Researcher: The site on this DUF4054 domain-containing protein from Acinetobacter qingfengensis mixes phenylalanine rings with amides and a glutamate. How does a nanobody cover the greasy parts without stranding the polar groups away from water?

The target is: MSVNFTNKPNYFFFAQALINFLQGKIQSGVITDSRHSFALATIYETFGQDLAASTANLDGILNIADNYYAGDDPQQKLIEQYRINAESNQIEFIFNEATVNAIKYGAELHAPDPTLYE

The starting nanobody is: DVQLQASGGGSVQAGGSLRLSCVASQNLSSNTLMGWYRQVPGSQRERVALILNDLAEYAGSVEGRFTISRDNAKNSIYLQMNNLKPEDSAVYYCRANTDGVYWGQGTQVTVSS

Here is the predicted structure of the unmutated complex.
């Protein structure tokens, strides 16, 4: 069964939480270039969950989060790629450098159209 | 640092209602993830309800009975708890994710049959 985004905000809720976290790390100067890694436990904490008790589907969340974009251009995405390393419990993000810079100067991020997800 | 003060707990009969309040010490934007958690002694703290922007997320055990809301003018979130059951008895904590994770001190909810 695929995730449906009609009126149940589960994955969009958590995608927004992840994006707020990344935006905060960019604006505070923690993220300084196009690559940054986090422990998965840190990511689940931004969802209000711990890793052992999580009910969130991380792949579903990332599928939405990787389509967030800056400004008026849906192609100006924040996340270019991500890689989950289950053995080390890490996730690495590869960011669009122009979008990172735009966020540093106050650009807002926009969620993708939820009707595009099934 | 953000300080959170939770209130509104108390004793109520099963089927009753309570409204919890959590006041933040400073103005928090709607982009701040806030929520309610609860803990019974000897158990892990469990998520009850979260709010972010205009979105809410609920644990399955409370969906349809509890409603989380935000009043930005009062720097507050609320948890309206209807049709309370004895298993809802716990200490309820509010939480905010800002530049770090901040917790309130908790408020006791006791539901008797």
């Amino acid at each position: 069964m695929s995730v449906n985004f009609t009126n149940k905000p589960n994955y969009f809720f958590f995608a927004q939480a992840l994006i707020n976290f990344l935006q905060g790390k960019i604006q505070s100067g923690v993220i300084t270039d196009s690559r940054h890694s986090f422990a998965l436990a840190t990511i689940y904490e931004t969802f209000g969950q711990d890793l052992a008790a999580s009910t969130a589907n991380l792949d579903g969340i990332l599928n939405i989060a990787d389509n967030y974009y800056a400004g008026d251009d849906p192609q100006q995405k924040l996340i270019e790629q991500y890689r989950i390393n289950a053995e080390s419990n890490q996730i690495e993000f590869i960011f669009n450098e122009a979008t990172v810079n735009a966020i540093k100067y106050g650009a807002e991020l926009h969620a993708p159209d939820p009707t595009l997800y099934e | 640092d953000v300080q959170l003060q939770a209130s509104g707990g108390g004793s109520v009969q099963a089927g009753g209602s309570l409204r919890l309040s959590c006041v933040a010490s400073q103005n928090l934007s709607s982009n701040t993830l806030m929520g309610w958690y609860r803990q019974v002694p000897g158990s892990q703290r469990e998520r009850v309800a979260l709010i972010l922007n205009d979105l809410a997320e609920y644990a399955g055990s409370v969906e349809g009975r509890f409603t989380i809301s935000r009043d930005n003018a009062k720097n507050s979130i609320y948890l309206q708890m209807n049709n309370l059951k004895p298993e809802d008895s716990a200490v309820y904590y509010c939480r905010a994710n800002t530049d770090g994770v901040y917790w309130g001190q908790g408020t006791q909810v006791t539901v008797s049959s």

Modeller: The starting design has no reliable pose to tell us. All structures and binding outcomes here are computed, with no measurement behind them. Numbering runs sequentially along each chain, not by an antibody scheme. Each mutant is made from, and compared with, the best design so far, the template.

Researcher: Will the target be bound less tightly after L33M/L50T?

Modeller: Yes, less tightly, by prediction. CDR1 gets a more flexible side chain and CDR2 a smaller, more polar one. Neither design docks convincingly, so contacts cannot explain the loss.

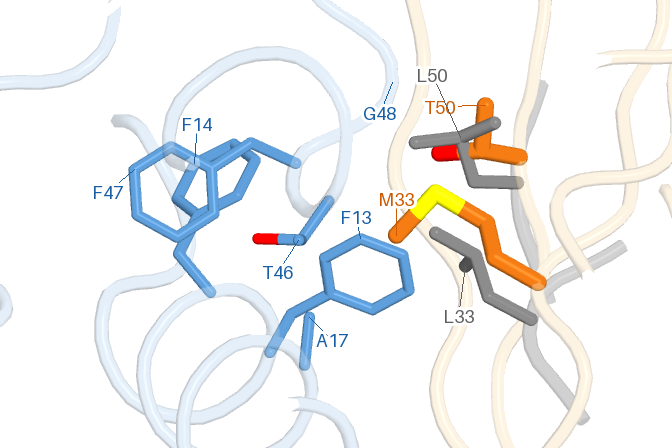
L33M/L50T near target F13, F14 and F47, with old side chains gray, new ones orange and target residues blue. These views use one predicted model apiece and draw its polar contacts as dashes; a bond that most other predictions lack is treated as absent in the text.

Researcher: Would you call L33Y/N97H a stronger or weaker binder?

Modeller: Weaker, as modelled. Rings enter CDR1 and CDR3, but there is still no dependable pose to interpret.

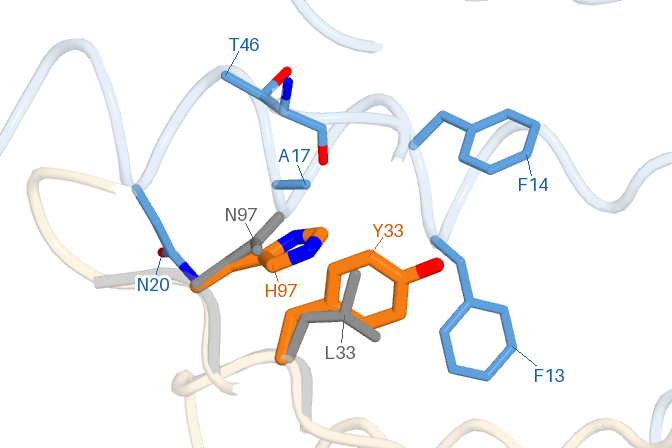
L33Y/N97H near target F13, N20 and T46, with the old binder laid onto the new pose.

Researcher: Should I prioritize L33S/L55W?

Modeller: No, predicted binding falls. Shrinking a CDR1 leucine while enlarging one in CDR2 leaves the placement unresolved, and the starting design remains the template.

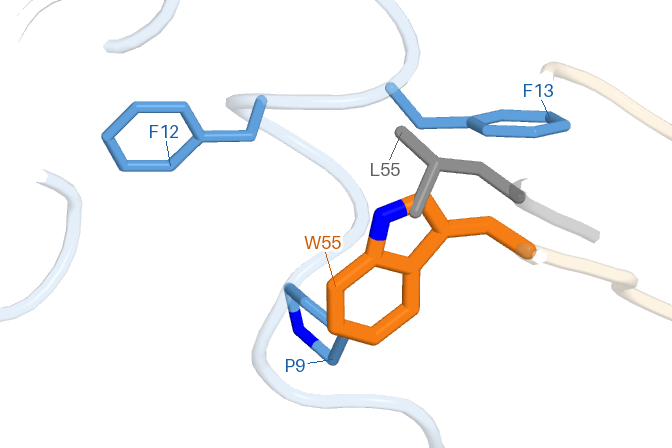
L55W beside target P9, F12 and F13.

Researcher: Does L55M loosen the hold on the target?

Modeller: No, it is predicted to tighten it, and this becomes the template. A credible pose appears, with M55 in CDR2 against target F13 and Q16. Unbranched, flexible methionine may fit around the ring more easily than leucine.

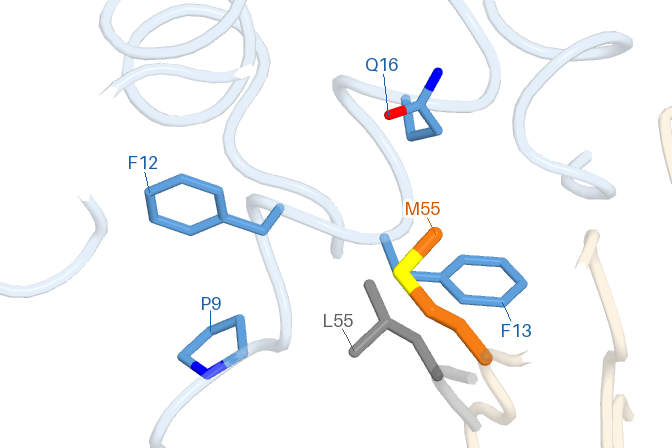
L55M beside target F12, F13 and Q16.

Researcher: Is N31K/N53Q stronger or weaker?

Modeller: Stronger in the prediction, and both mutations are kept. Binder N31 in CDR1 only grazes target N20, and N53 in CDR2 only grazes target Q16. Now K31 rests on N20, makes a backbone hydrogen bond with it and forms a salt bridge with target E108. Q53 lies against Q16 and hydrogen-bonds to N20. Longer reach plausibly helps, but the pose also shifts, bringing binder E63 onto target T6, and neither mutation can take sole credit.

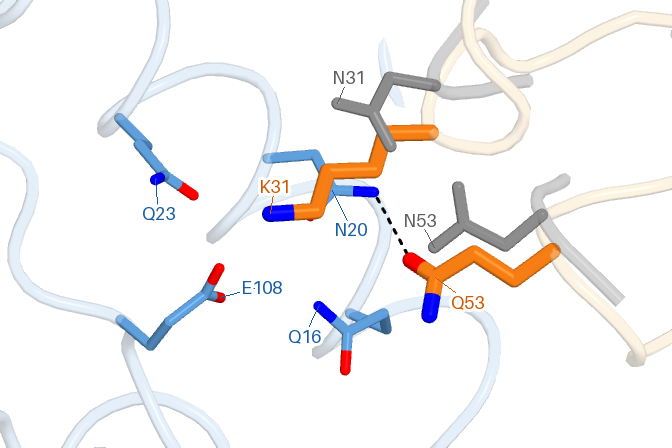
N31K/N53Q with target Q16, N20, Q23 and E108.

Researcher: Does L33T/L50M/E57M deserve priority?

Modeller: Yes, predicted binding rises, and all three join the template. T33 keeps target F13 but gives up F47, while M50 extends from F13 to F47 and G48. In CDR2, M57 adds target F5 to the F13 and F14 that glutamate touches. Binder R47 gains a hydrogen bond to the target F47 backbone, and binder E63 leaves T6. Removing a charge from among aromatic rings is a likely benefit, though not an isolated one.

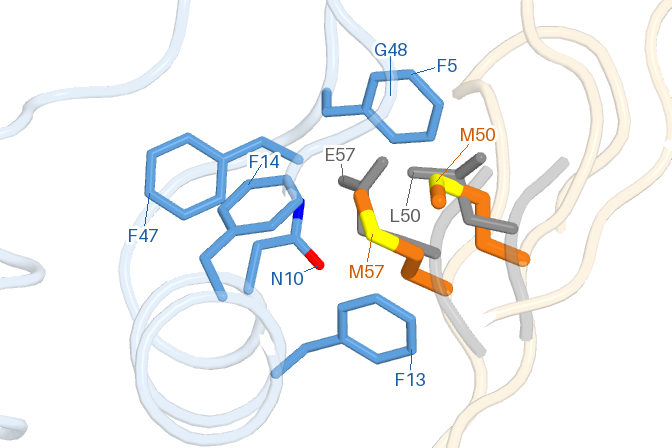
E57M and L50M among target F5, F13, F14, F47 and G48.

Researcher: Will binding be less tight after M34W/A56T?

Modeller: No, it is computed to be tighter, so both carry forward. Position 34 in CDR1 has no lasting target contact before or after, and 56 in CDR2 just brushes target F13 either way. The contacts don't explain this gain; an effect on loop shape is only a possibility.

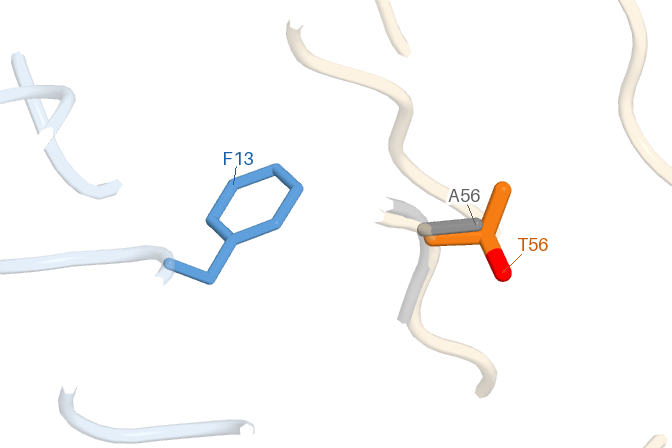
A56T beside target F13.

Researcher: Would K31H/M57F make a stronger or weaker binder?

Modeller: A weaker one, by prediction. In this template K31 lies against target N20 and Q23, and histidine keeps only N20. F57 adds target N10 to F13 and F14, but binder Q53 stops resting on target Q16. Losses along the polar patch may outweigh anything the ring adds.

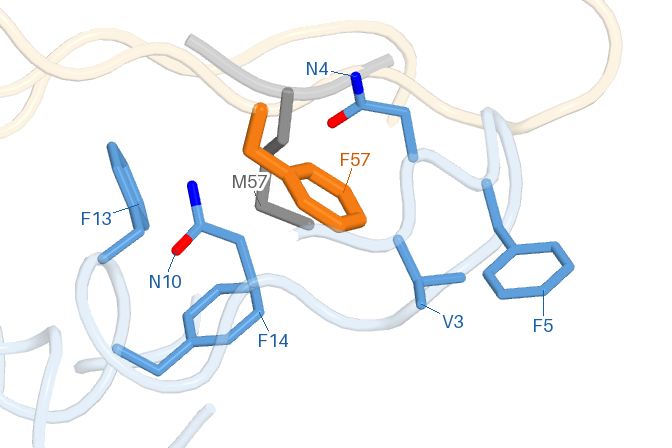
M57F near target N10, F13 and F14.

Researcher: Should K31Q/T33Y be high on my list?

Modeller: No, expected binding falls sharply. The template has K31 on target N20 and Q23 and T33 on target F13, whereas the mutant cannot be placed reliably. Tyrosine may crowd F13, though losing the lysine could matter too.

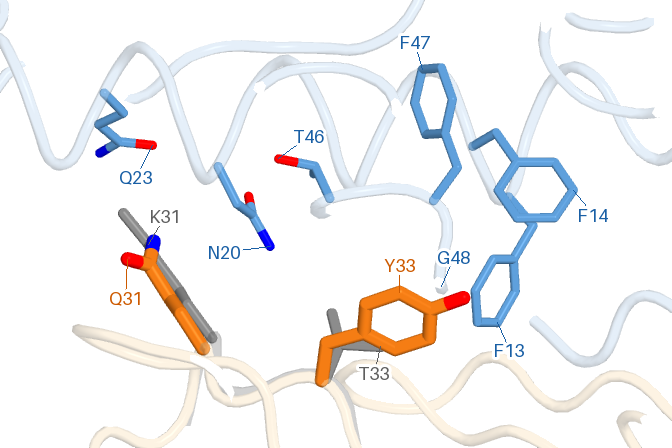
K31Q/T33Y with target F13, N20, Q23 and F47.

Researcher: Is the target held less tightly with K31S/V101L?

Modeller: Yes, in the model. Serine retains target N20 but misses Q23, and binder Q53 loses its hydrogen bond to N20. In CDR3, V101 sits against target E45, which leucine scarcely reaches despite being larger. Either mutation could be responsible.

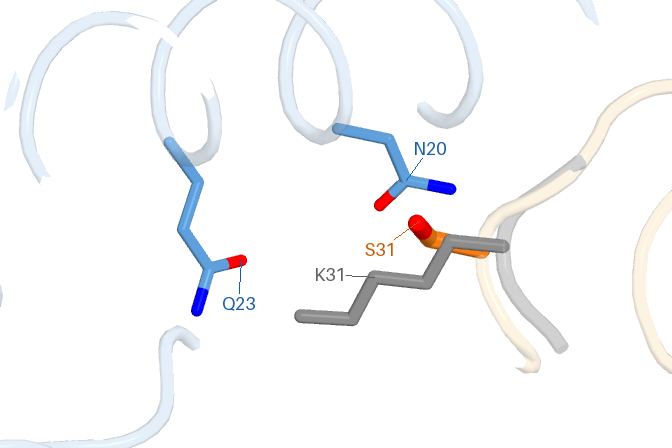
K31S beside target N20 and Q23.

Researcher: Stronger or weaker with L52F/M55F/M57S?

Modeller: Far weaker, as predicted, with no trustworthy pose. In the template all three CDR2 residues touch target F13, with L52 also on Q16 and A17, M55 on Q16 and M57 on F14. Two rigid rings and a small polar serine probably cannot reproduce that fitted surface.

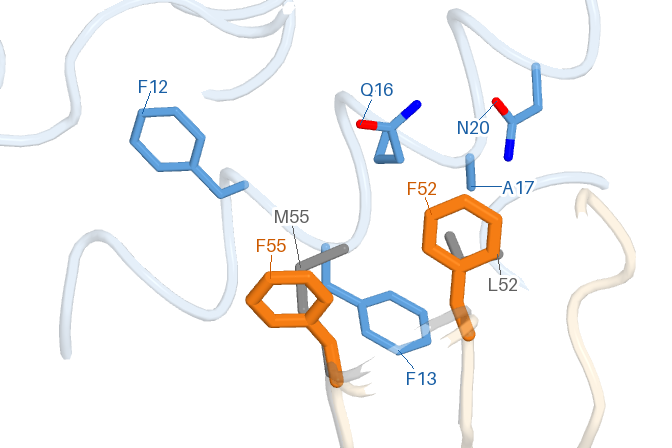
L52F and M55F near target F13, Q16 and A17, with the mutant laid onto the template's pose.

Researcher: Is Q53E/M57N worth prioritizing?

Modeller: No, computed binding drops steeply. Q53 rests on target Q16 and hydrogen-bonds to N20, but E53 hardly meets either. N57 keeps target F13 and loses F14, and binder R47 loses its bond to the target F47 backbone. Glutamate lacks glutamine's hydrogen-bond donor, and asparagine is short and polar for an aromatic patch, so both may cost something.

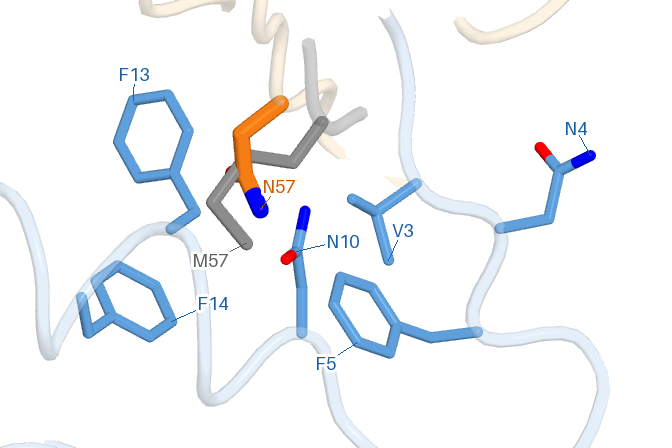
M57N near target F5, F13 and F14.

Researcher: Will M55Y/R95N bind less tightly?

Modeller: Yes, much less tightly in the prediction. Y55 keeps target F13 and Q16 and adds V3, F5 and F12. In CDR3, however, R95 hydrogen-bonds to the target E45 backbone, while N95 makes no stable contact. Binder Y37 also loses its bond to the target G48 backbone. Wider packing apparently fails to make up for those bonds, or the tyrosine itself fits poorly.

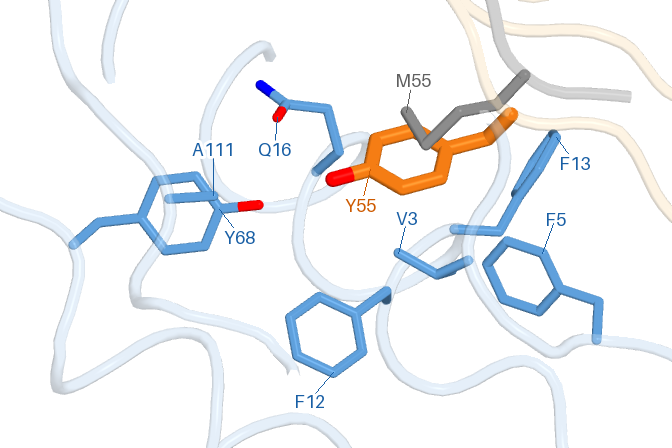
M55Y among target V3, F5, F12, F13 and Q16.

Researcher: Would you call L52Y/R95T stronger or weaker?

Modeller: Much weaker, as modelled, and the pose becomes uncertain. Tyrosine may be too bulky where L52 meets target F13, Q16 and A17, and threonine is probably too short to replace arginine's bond to target E45.

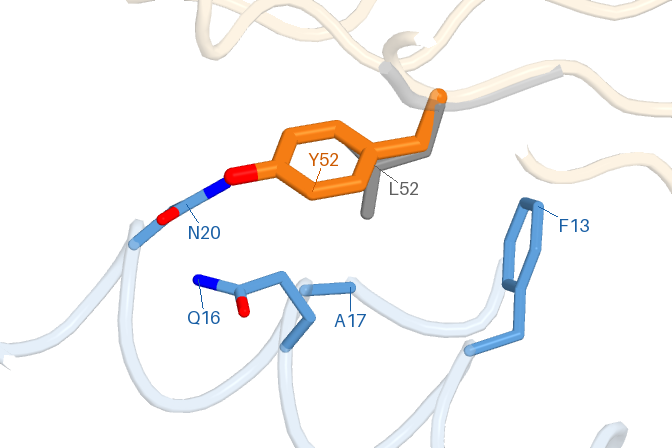
L52Y near target F13, Q16 and A17, with the mutant laid onto the template's pose.

Researcher: Should I prioritize T33L?

Modeller: No, predicted binding falls. Restoring the original leucine alone shows that threonine is preferred in this template. Both touch target F13, so the contacts don't say why; the smaller residue may simply fit more comfortably.

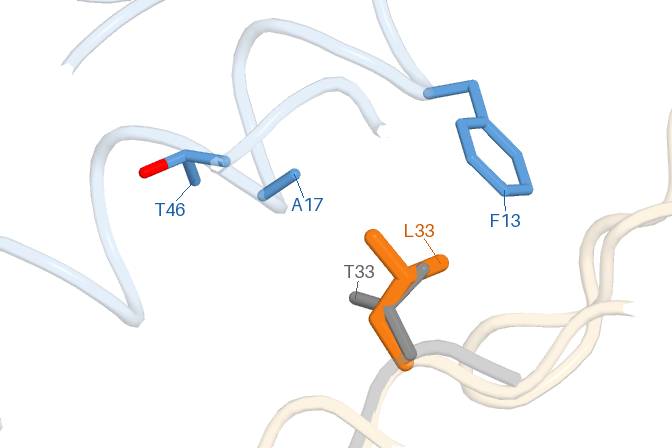
T33L beside target F13, A17 and T46.

Researcher: Does R95N/N97Q weaken the hold?

Modeller: Yes, it is expected to. Q97 settles against target T46, where N97 only skims E45 and T46, but N95 again lacks the bond to the target E45 backbone. Every mutant replacing R95 fares worse, which suggests that bond matters, although each carries a second mutation.

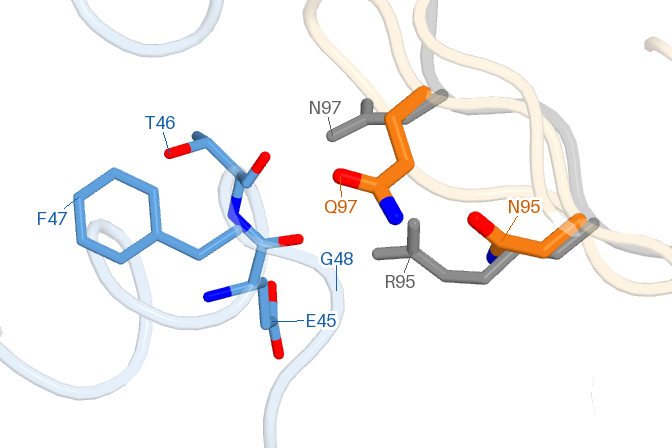
R95N/N97Q with target E45, T46, F47 and G48.

Researcher: Which design is best overall?

Modeller: The one carrying N31K/L33T/M34W/L50M/N53Q/L55M/A56T/E57M. It is predicted to bind far better than the start, with moderate confidence in its interface.

Its sequence is: DVQLQASGGGSVQAGGSLRLSCVASQNLSSKTTWGWYRQVPGSQRERVAMILQDMTMYAGSVEGRFTISRDNAKNSIYLQMNNLKPEDSAVYYCRANTDGVYWGQGTQVTVSS

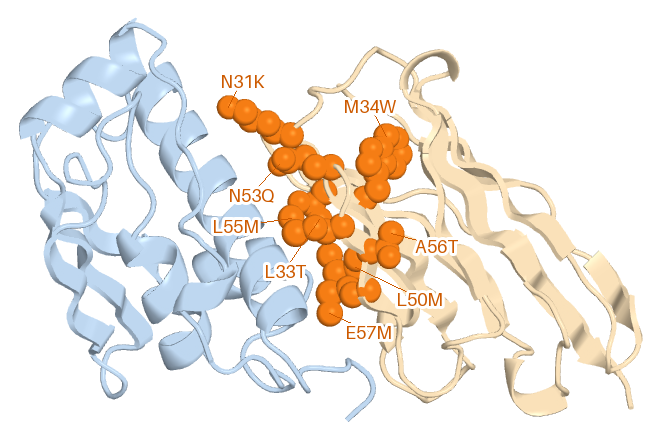
The final complex, with the target pale blue, the binder pale orange and side chains that differ from the start as orange spheres.

Researcher: What does this target want from a binder?

Modeller: The predictions favor adaptable, nonaromatic packing around target F13. Binder M50, L52, M55 and M57 supply it and extend to target F47, A17 and F14, with a small T33 alongside. Only methionine at 55 and threonine at 33 are supported by single mutations, each over leucine.

Around that core, they favor long polar side chains: K31 and Q53 for target Q16, N20 and Q23, and R95, with framework R47 and Y37, for the target backbone at E45, F47 and G48 respectively. Binder V101 also rests on E45. W34 and T56 are favored as a pair, for unclear reasons.

They disfavor mutants that put rings at binder 33, 52, 55 or 57, short polar residues at 57, an acid at 53, or shorter side chains at 31 or 95. Those warnings all come from combined mutations, so the blame at any one position is an inference.